Q: What surface does this nanobody cover on its target, a gammaproteobacterial phage protein of the N4 Gp49/phage Sf6 gene 66 family?

The target sequence is: MTERVTQEHLESIITDKKFHRLTETLTICVLTLRNGFTVTGESACVSPATYNQEIGERIAFENAFNKLWQLEGYVLKNKLAGF

The starting nanobody is: QVQLVESGGGLVQAGDSLRLSCAASGRTSGIKFSGWFRQALGKEREFVAVISRYVGFTYYTDSVKGRFTISRDNAKNTVYLQMNSLKPEDTAVYYCARSSSPLSQDFYDEDYYDYWGQGTQVTVSS

Co-folded model of the target and the binder:
């Protein structure tokens, strides 16, 4: 049994990844996890002239992914405590 | 507070390689992304490269693309800049910078970085 959450584990629980450009300067990433839970992340820029879809999607994904560490840390803590 | 300690600078010949390191200490758990900037004599400090903490998003300024590689070791709280095929034009003081703000598309702007190292000199002679 691992005593910590790993990057590899977090990557393994993502079952869907979608991107939406909600404004001229805002991209949203929506991750769906294998238990159906969803997590979002966003990427913004100052001006539509500097908007880049590929960069925006990668940044939005990073920001959504970052939230998984705390979620799965809570799950692991419950497991180790016998929940 | 986060403290950054840079190492690996020096004097080299054109075509040589150097690897810069930036070790962080203190309350590093909130760091979201890290970057390298450089300032040549008489010029403004310019963006070189960025890496995000978890997914590993990277981006490079055009003049170093293909020659420099930014990387990280999260377990050691350390970020690296591998500089290959160095040119005299790469001569500068190199600064490590880190941010606790969510990564945004304005990562090239030094105002988005909260913590800065003191800089390490890289000199490339012809």
């Amino acid at each position: 049994m691992t005593e910590r959450v790993t990057q590899e584990h977090l990557e393994s629980i993502i079952t869907d990844k979608k991107f939406h450009r909600l404004t001229e300067t805002l991209t949203i990433c929506v991750l769906t996890l294998r238990n159906g839970f969803t997590v979002t992340g966003e990427s913004a820029c100052v001006s539509p002239a500097t908007y880049n879809q590929e960069i925006g999607e990668r940044i939005a994904f990073e920001n959504a992914f970052n939230k998984l560490w705390q979620l799965e840390g809570y799950v692991l803590k419950n497991k180790l405590a016998g929940f | 507070q986060v403290q950054l300690v840079e190492s690996g600078g020096g004097l080299v010949q054109a075509g040589d390689s150097l690897r810069l390191s930036c070790a962080a200490s203190g309350r590093t758990s909130g760091i979201k992304f890290s970057g390298w900037f450089r300032q040549a004599l008489g010029k403004e400090r310019e963006f070189v490269a960025v890496i995000s903490r978890y997914v590993g998003f990277t981006y490079y300024t055009d003049s170093v693309k293909g020659r420099f590689t930014i990387s990280r070791d999260n377990a050691k709280n350390t970020v690296y800049l591998q500089m290959n095929s160095l040119k005299p034009e790469d001569t500068a003081v190199y600064y490590c910078a880190r941010s606790s703000s969510p990564l945004s598309q304005d990562f090239y702007d030094e105002d988005y970085y909260d913590y800065w190292g003191q800089g390490t000199q890289v000199t490339v002679s012809s």

A: It covers mainly one helix and a neighboring strand and loop. With each chain numbered sequentially, CDR2 residues S52, Y54 and V55 gather around target E62, with the latter two reaching the aromatic patch of F61, F65 and W69. CDR3 covers target I59 and the stretch from S43 to V46. All structures and binding effects here come from calculation rather than experiment.

Q: What does S52->K + Y54->Q + G56->W do in CDR2?

A: It is predicted to impair binding. Originally, S52 hydrogen-bonds to target E62, Y54 lies against F65, N66 and W69, and G56 grazes E62. The mutant cannot be placed reliably, and no single substitution can be blamed.

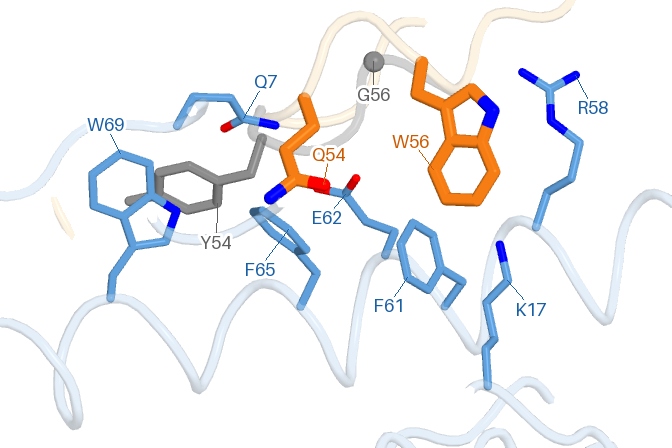
Y54->Q + G56->W overlaid on the earlier pose near target E62, F65 and W69, with old side chains gray, new ones orange and target residues blue. Dashes in these pictures mark polar contacts in a single prediction; the description keeps to bonds found in a majority of the models.

Q: And S52->N + Y112->V?

A: This underperforms in silico, with no dependable binding geometry. Y112 in CDR3 only brushes target V46, so disturbing the serine's bond to E62 is the likelier cause, though unproven.

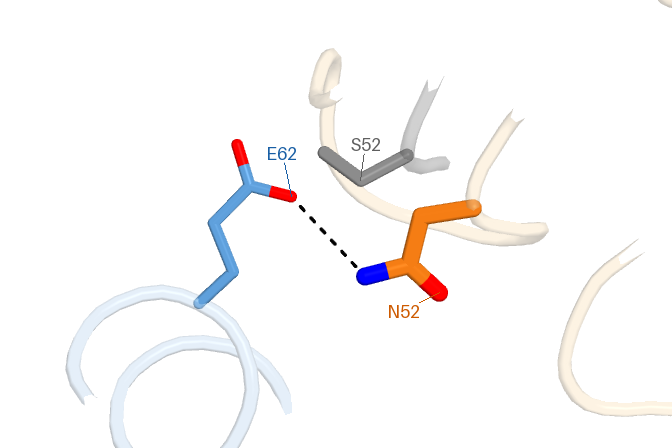
S52->N beside target E62.

Q: What about L103->M in CDR3?

A: It is favored by the calculation and becomes the working design. Either residue rests on target I59 and bonds to N63 through its backbone. Binder Y54 gains packing on target E62 and a hydrogen bond to N66, so flexible methionine may let the interface settle differently.

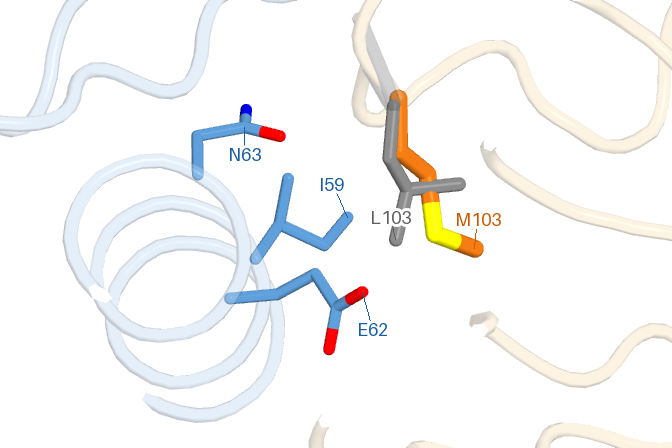
L103->M near target I59, E62 and N63.

Q: How does Y54->N + V55->F + Q105->E fare?

A: It is predicted to improve binding, and all three are kept. N54 makes side-chain hydrogen bonds to target E62, N66 and W69, where tyrosine's reached only N66. F55 adds target E11 to valine's contacts. In CDR3, E105 retains the bond to target S43 but loses those to the A44 and N52 backbones. The credit cannot be divided.

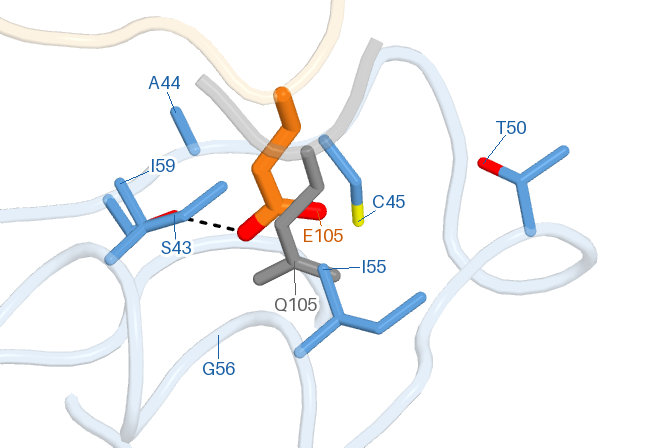
Q105->E beside target S43, A44, C45 and I59.

Q: What happens with S52->N + S104->F + E105->L?

A: The calculation strongly disfavors it and finds no trustworthy pose. It replaces the side chains at 52 and 105 that bond to target E62 and S43, and adds bulk where S104 skims I59. Any of these could contribute.

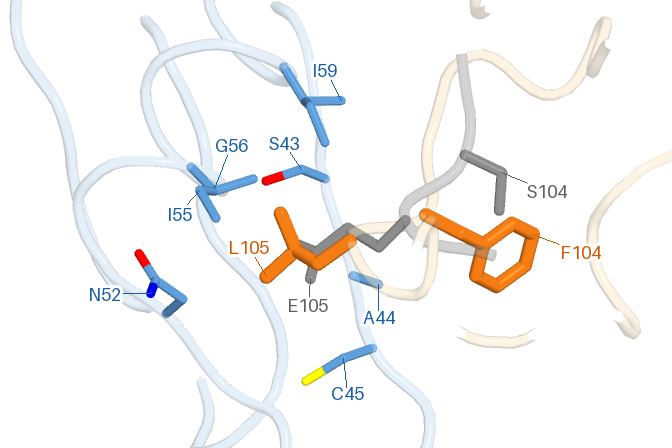
E105->L + S104->F near target S43, C45 and I59.

Q: And Y59->D in CDR2?

A: It is predicted to be very damaging. Y59 leans on target I55, whereas the mutant has no clear placement. A short, charged side chain probably covers that hydrophobic residue poorly.

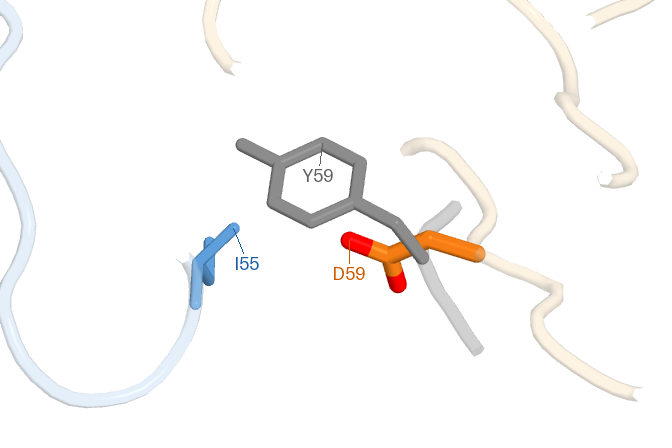
Y59->D beside target I55.

Q: What does F107->D do in CDR3?

A: It underperforms in silico. The ring lies against target I59, while aspartate makes no lasting contact, suggesting a loss of useful nonpolar cover.

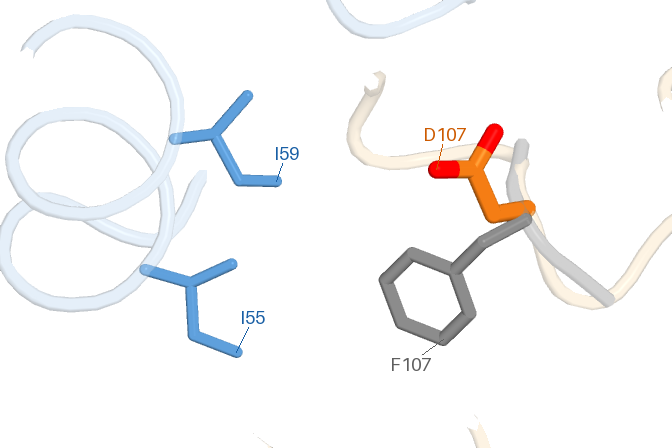
F107->D near target I55 and I59.

Q: How about M103->H?

A: It is predicted to impair binding severely, leaving the pose uncertain. Methionine sits on target I59, and a rigid, more polar ring may fit badly there, perhaps disturbing the backbone bond to N63.

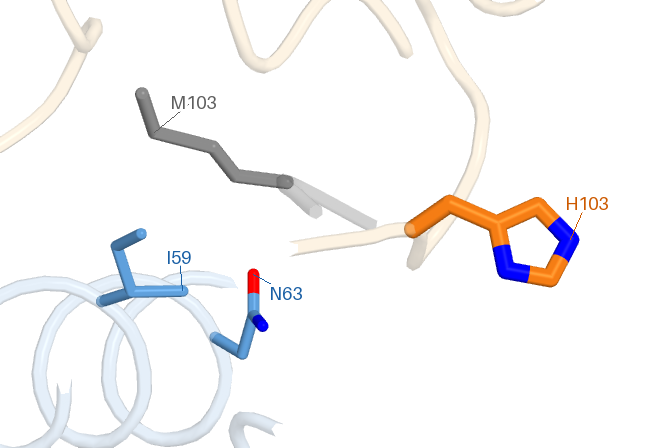
M103->H overlaid on the earlier pose near target I59 and N63.

Q: And G56->D in CDR2?

A: This is heavily disfavored by the calculation, with no reliable complex. Glycine lightly touches target R58 and E62. Aspartate might repel E62 or strain a loop shape that needs glycine.

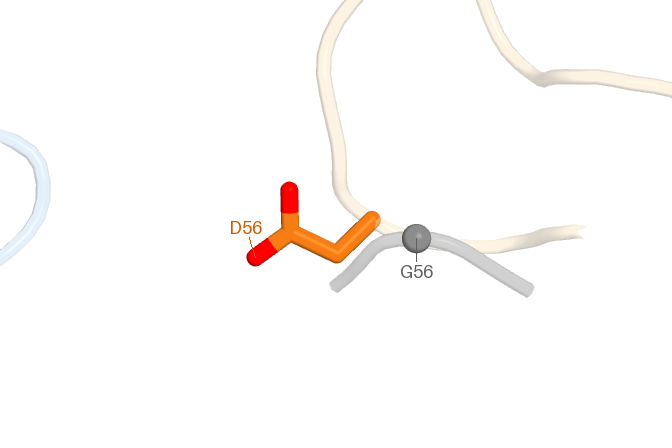
G56->D, with no target residue close enough to draw.

Q: What comes of D111->S + Y112->E in CDR3?

A: The pair outperforms in silico and joins the working design. Neither position steadily touches the target before or after. Binder R53 trades packing on target W69 for a backbone bond to E62, and binder F55 stops packing against E62. Any effect appears indirect.

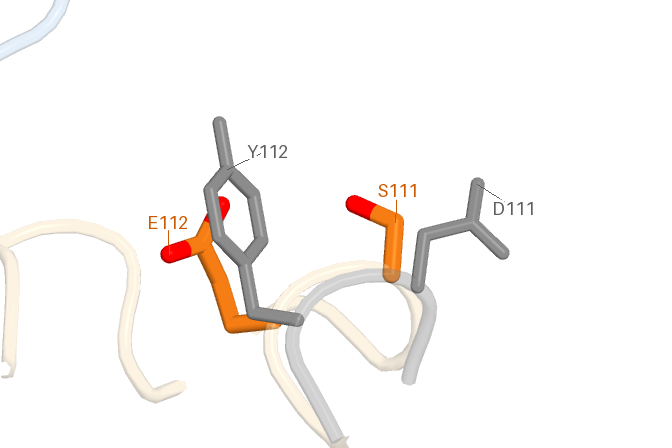
D111->S + Y112->E, with no target residue within drawing range.

Q: What about F107->Y?

A: It is predicted to be advantageous and is carried forward. Phenylalanine presses on target I59, while tyrosine only grazes I55 and I59, and binder F57 loses its packing on I55. These contacts do not explain the gain.

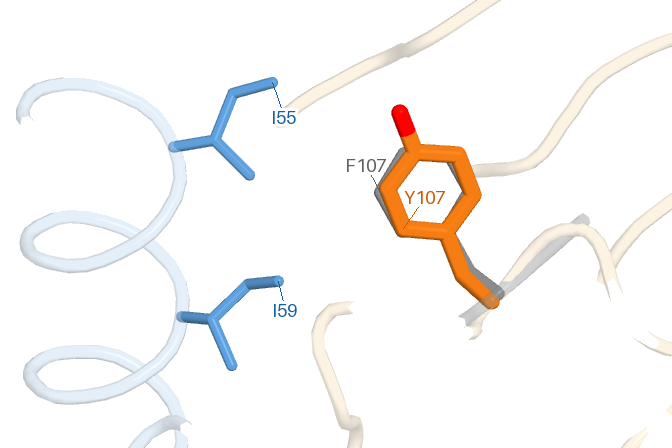
F107->Y near target I55 and I59.

Q: How does F55->Y + E105->L + Y107->F compare?

A: It is disfavored by the calculation. Y55 loses target E11, while F107 regains I59. L105 reaches target Y51 and G56 and bonds to the A44 backbone, but cannot supply glutamate's hydrogen bond to S43. Binder N54 also loses its bond to target Q7. The added contacts apparently do not repay the losses.

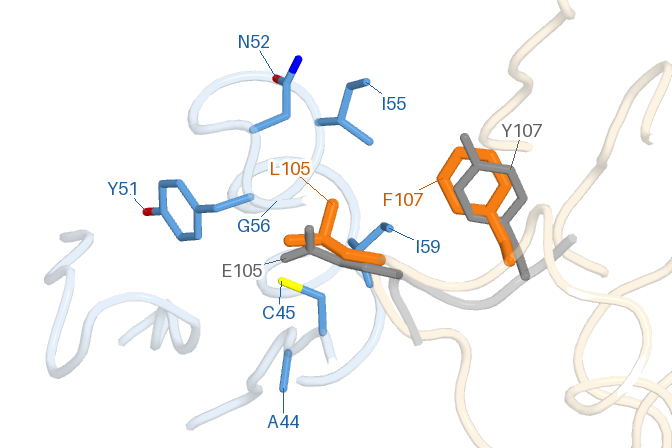
E105->L + Y107->F near target A44, Y51, I55 and I59.

Q: And Y59->M?

A: It is predicted to be tolerated, with essentially no change, so Y59 stays. Methionine also covers target I55, suggesting that nonpolar bulk matters more here than aromaticity.

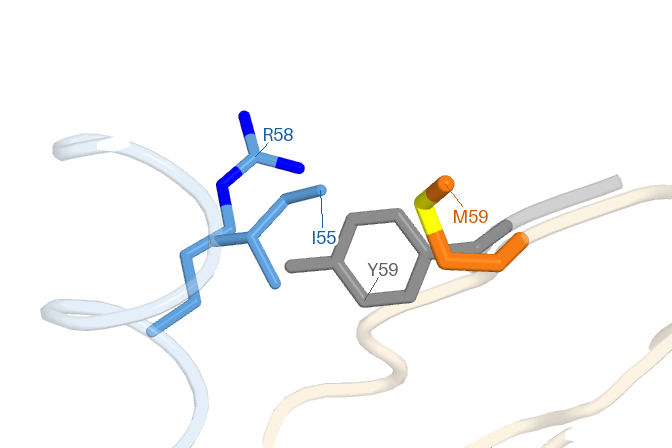
Y59->M beside target I55 and R58.

Q: What does D106->S do in CDR3?

A: It is predicted to improve binding and is adopted. Both residues merely brush target V46, so contacts offer no explanation. Removing a negative charge beside binder E105 might help.

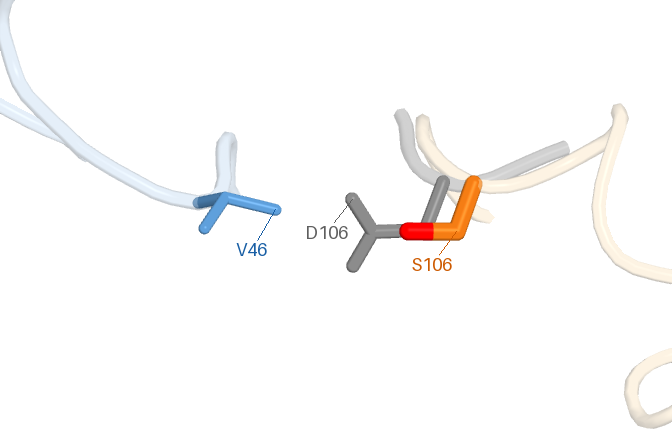
D106->S beside target V46.

Q: How about F55->W?

A: It underperforms badly in silico. Tryptophan keeps the contacts with target E11, F61 and F65 and the backbone bond to E62, although binder E105 slips off I55. The ring may be too large, but the contacts hardly account for such a drop.

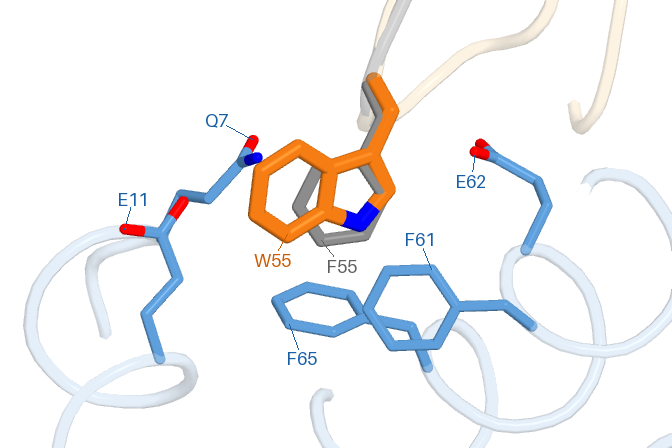
F55->W among target E11, F61 and F65.

Q: And F55->V + P102->S?

A: The calculation strongly disfavors this mutant. Valine still meets target F61 and F65 but falls short of E11, and binder F57 shifts from F61 to I59. Position 102 in CDR3 skims target N63 either way. Losing the ring, proline's rigidity or both may be responsible.

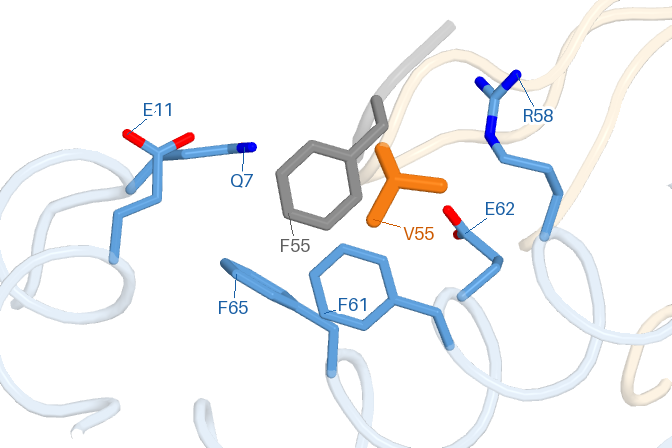
F55->V near target E11, F61 and F65.

Q: What happens with N54->Y + M103->L?

A: Restoring these starting residues is predicted to be very damaging. Tyrosine offers packing in place of asparagine's side-chain hydrogen bonds to target E62, N66 and W69, while leucine keeps methionine's contacts. The polar network probably matters, but methionine is favored over leucine on its own, so both may contribute.

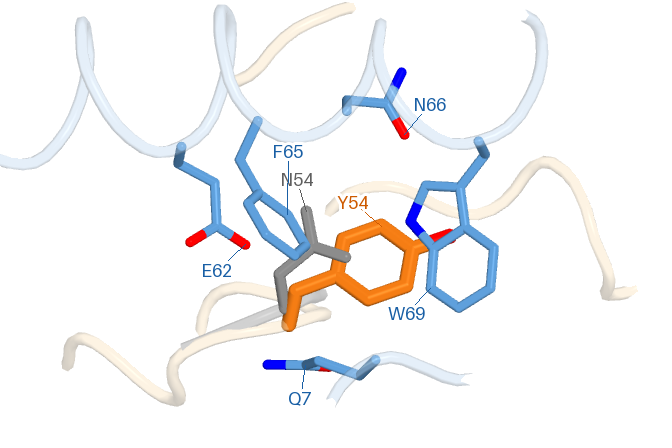
N54->Y among target E62, F65, N66 and W69.

Q: And F55->N?

A: It is predicted to impair binding greatly. Packing against target E11, F61 and F65 disappears along with the backbone bond to E62, leaving only glancing contact with Q7 and E62. A small amide seems ill suited to this aromatic patch.

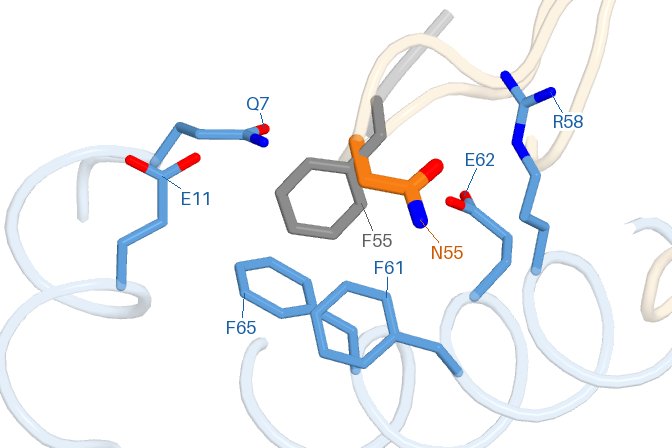
F55->N near target Q7, F61, E62 and F65.

Q: Which design comes out best overall?

A: The one carrying Y54->N + V55->F + L103->M + Q105->E + D106->S + F107->Y + D111->S + Y112->E. It far outperforms the start in silico, and its interface is predicted with confidence.

Its sequence is: QVQLVESGGGLVQAGDSLRLSCAASGRTSGIKFSGWFRQALGKEREFVAVISRNFGFTYYTDSVKGRFTISRDNAKNTVYLQMNSLKPEDTAVYYCARSSSPMSESYYDESEYDYWGQGTQVTVSS

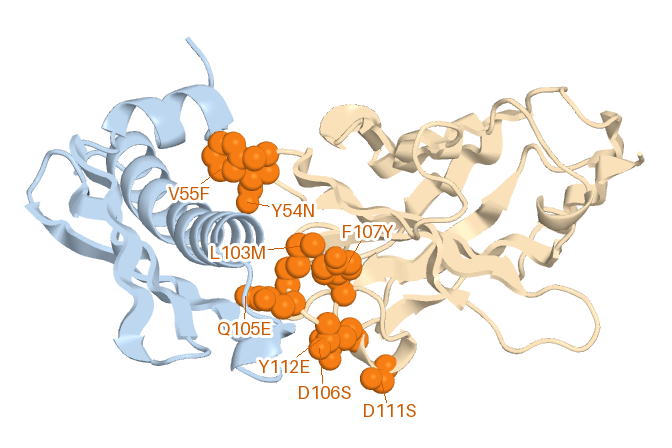
The whole final complex, with the target pale blue, the binder pale orange and side chains that differ from the start as orange spheres.

Q: What does this target want from a binder?

A: The predictions favor hydrogen bonding around target E62, flanked by well-fitted hydrophobic cover. In CDR2, that means small polar residues: S52 for E62, and N54 for E62, N66 and W69, although neither position is varied alone. Beside them, F55 suits target F61 and F65 far better than tryptophan or asparagine, and tyrosine or methionine at binder position 59 covers target I55.

In CDR3, they favor flexible M103 against target I59. E105 bonds to target S43, though its own contribution is not isolated. At the margins, S106, Y107 and the S111 and E112 pair are preferred for reasons the contacts leave open.

The predictions argue against histidine at binder position 103 and aspartate at 56, 59 or 107. Every mutant that replaces S52 or puts leucine at 105 is also disfavored, always alongside other substitutions.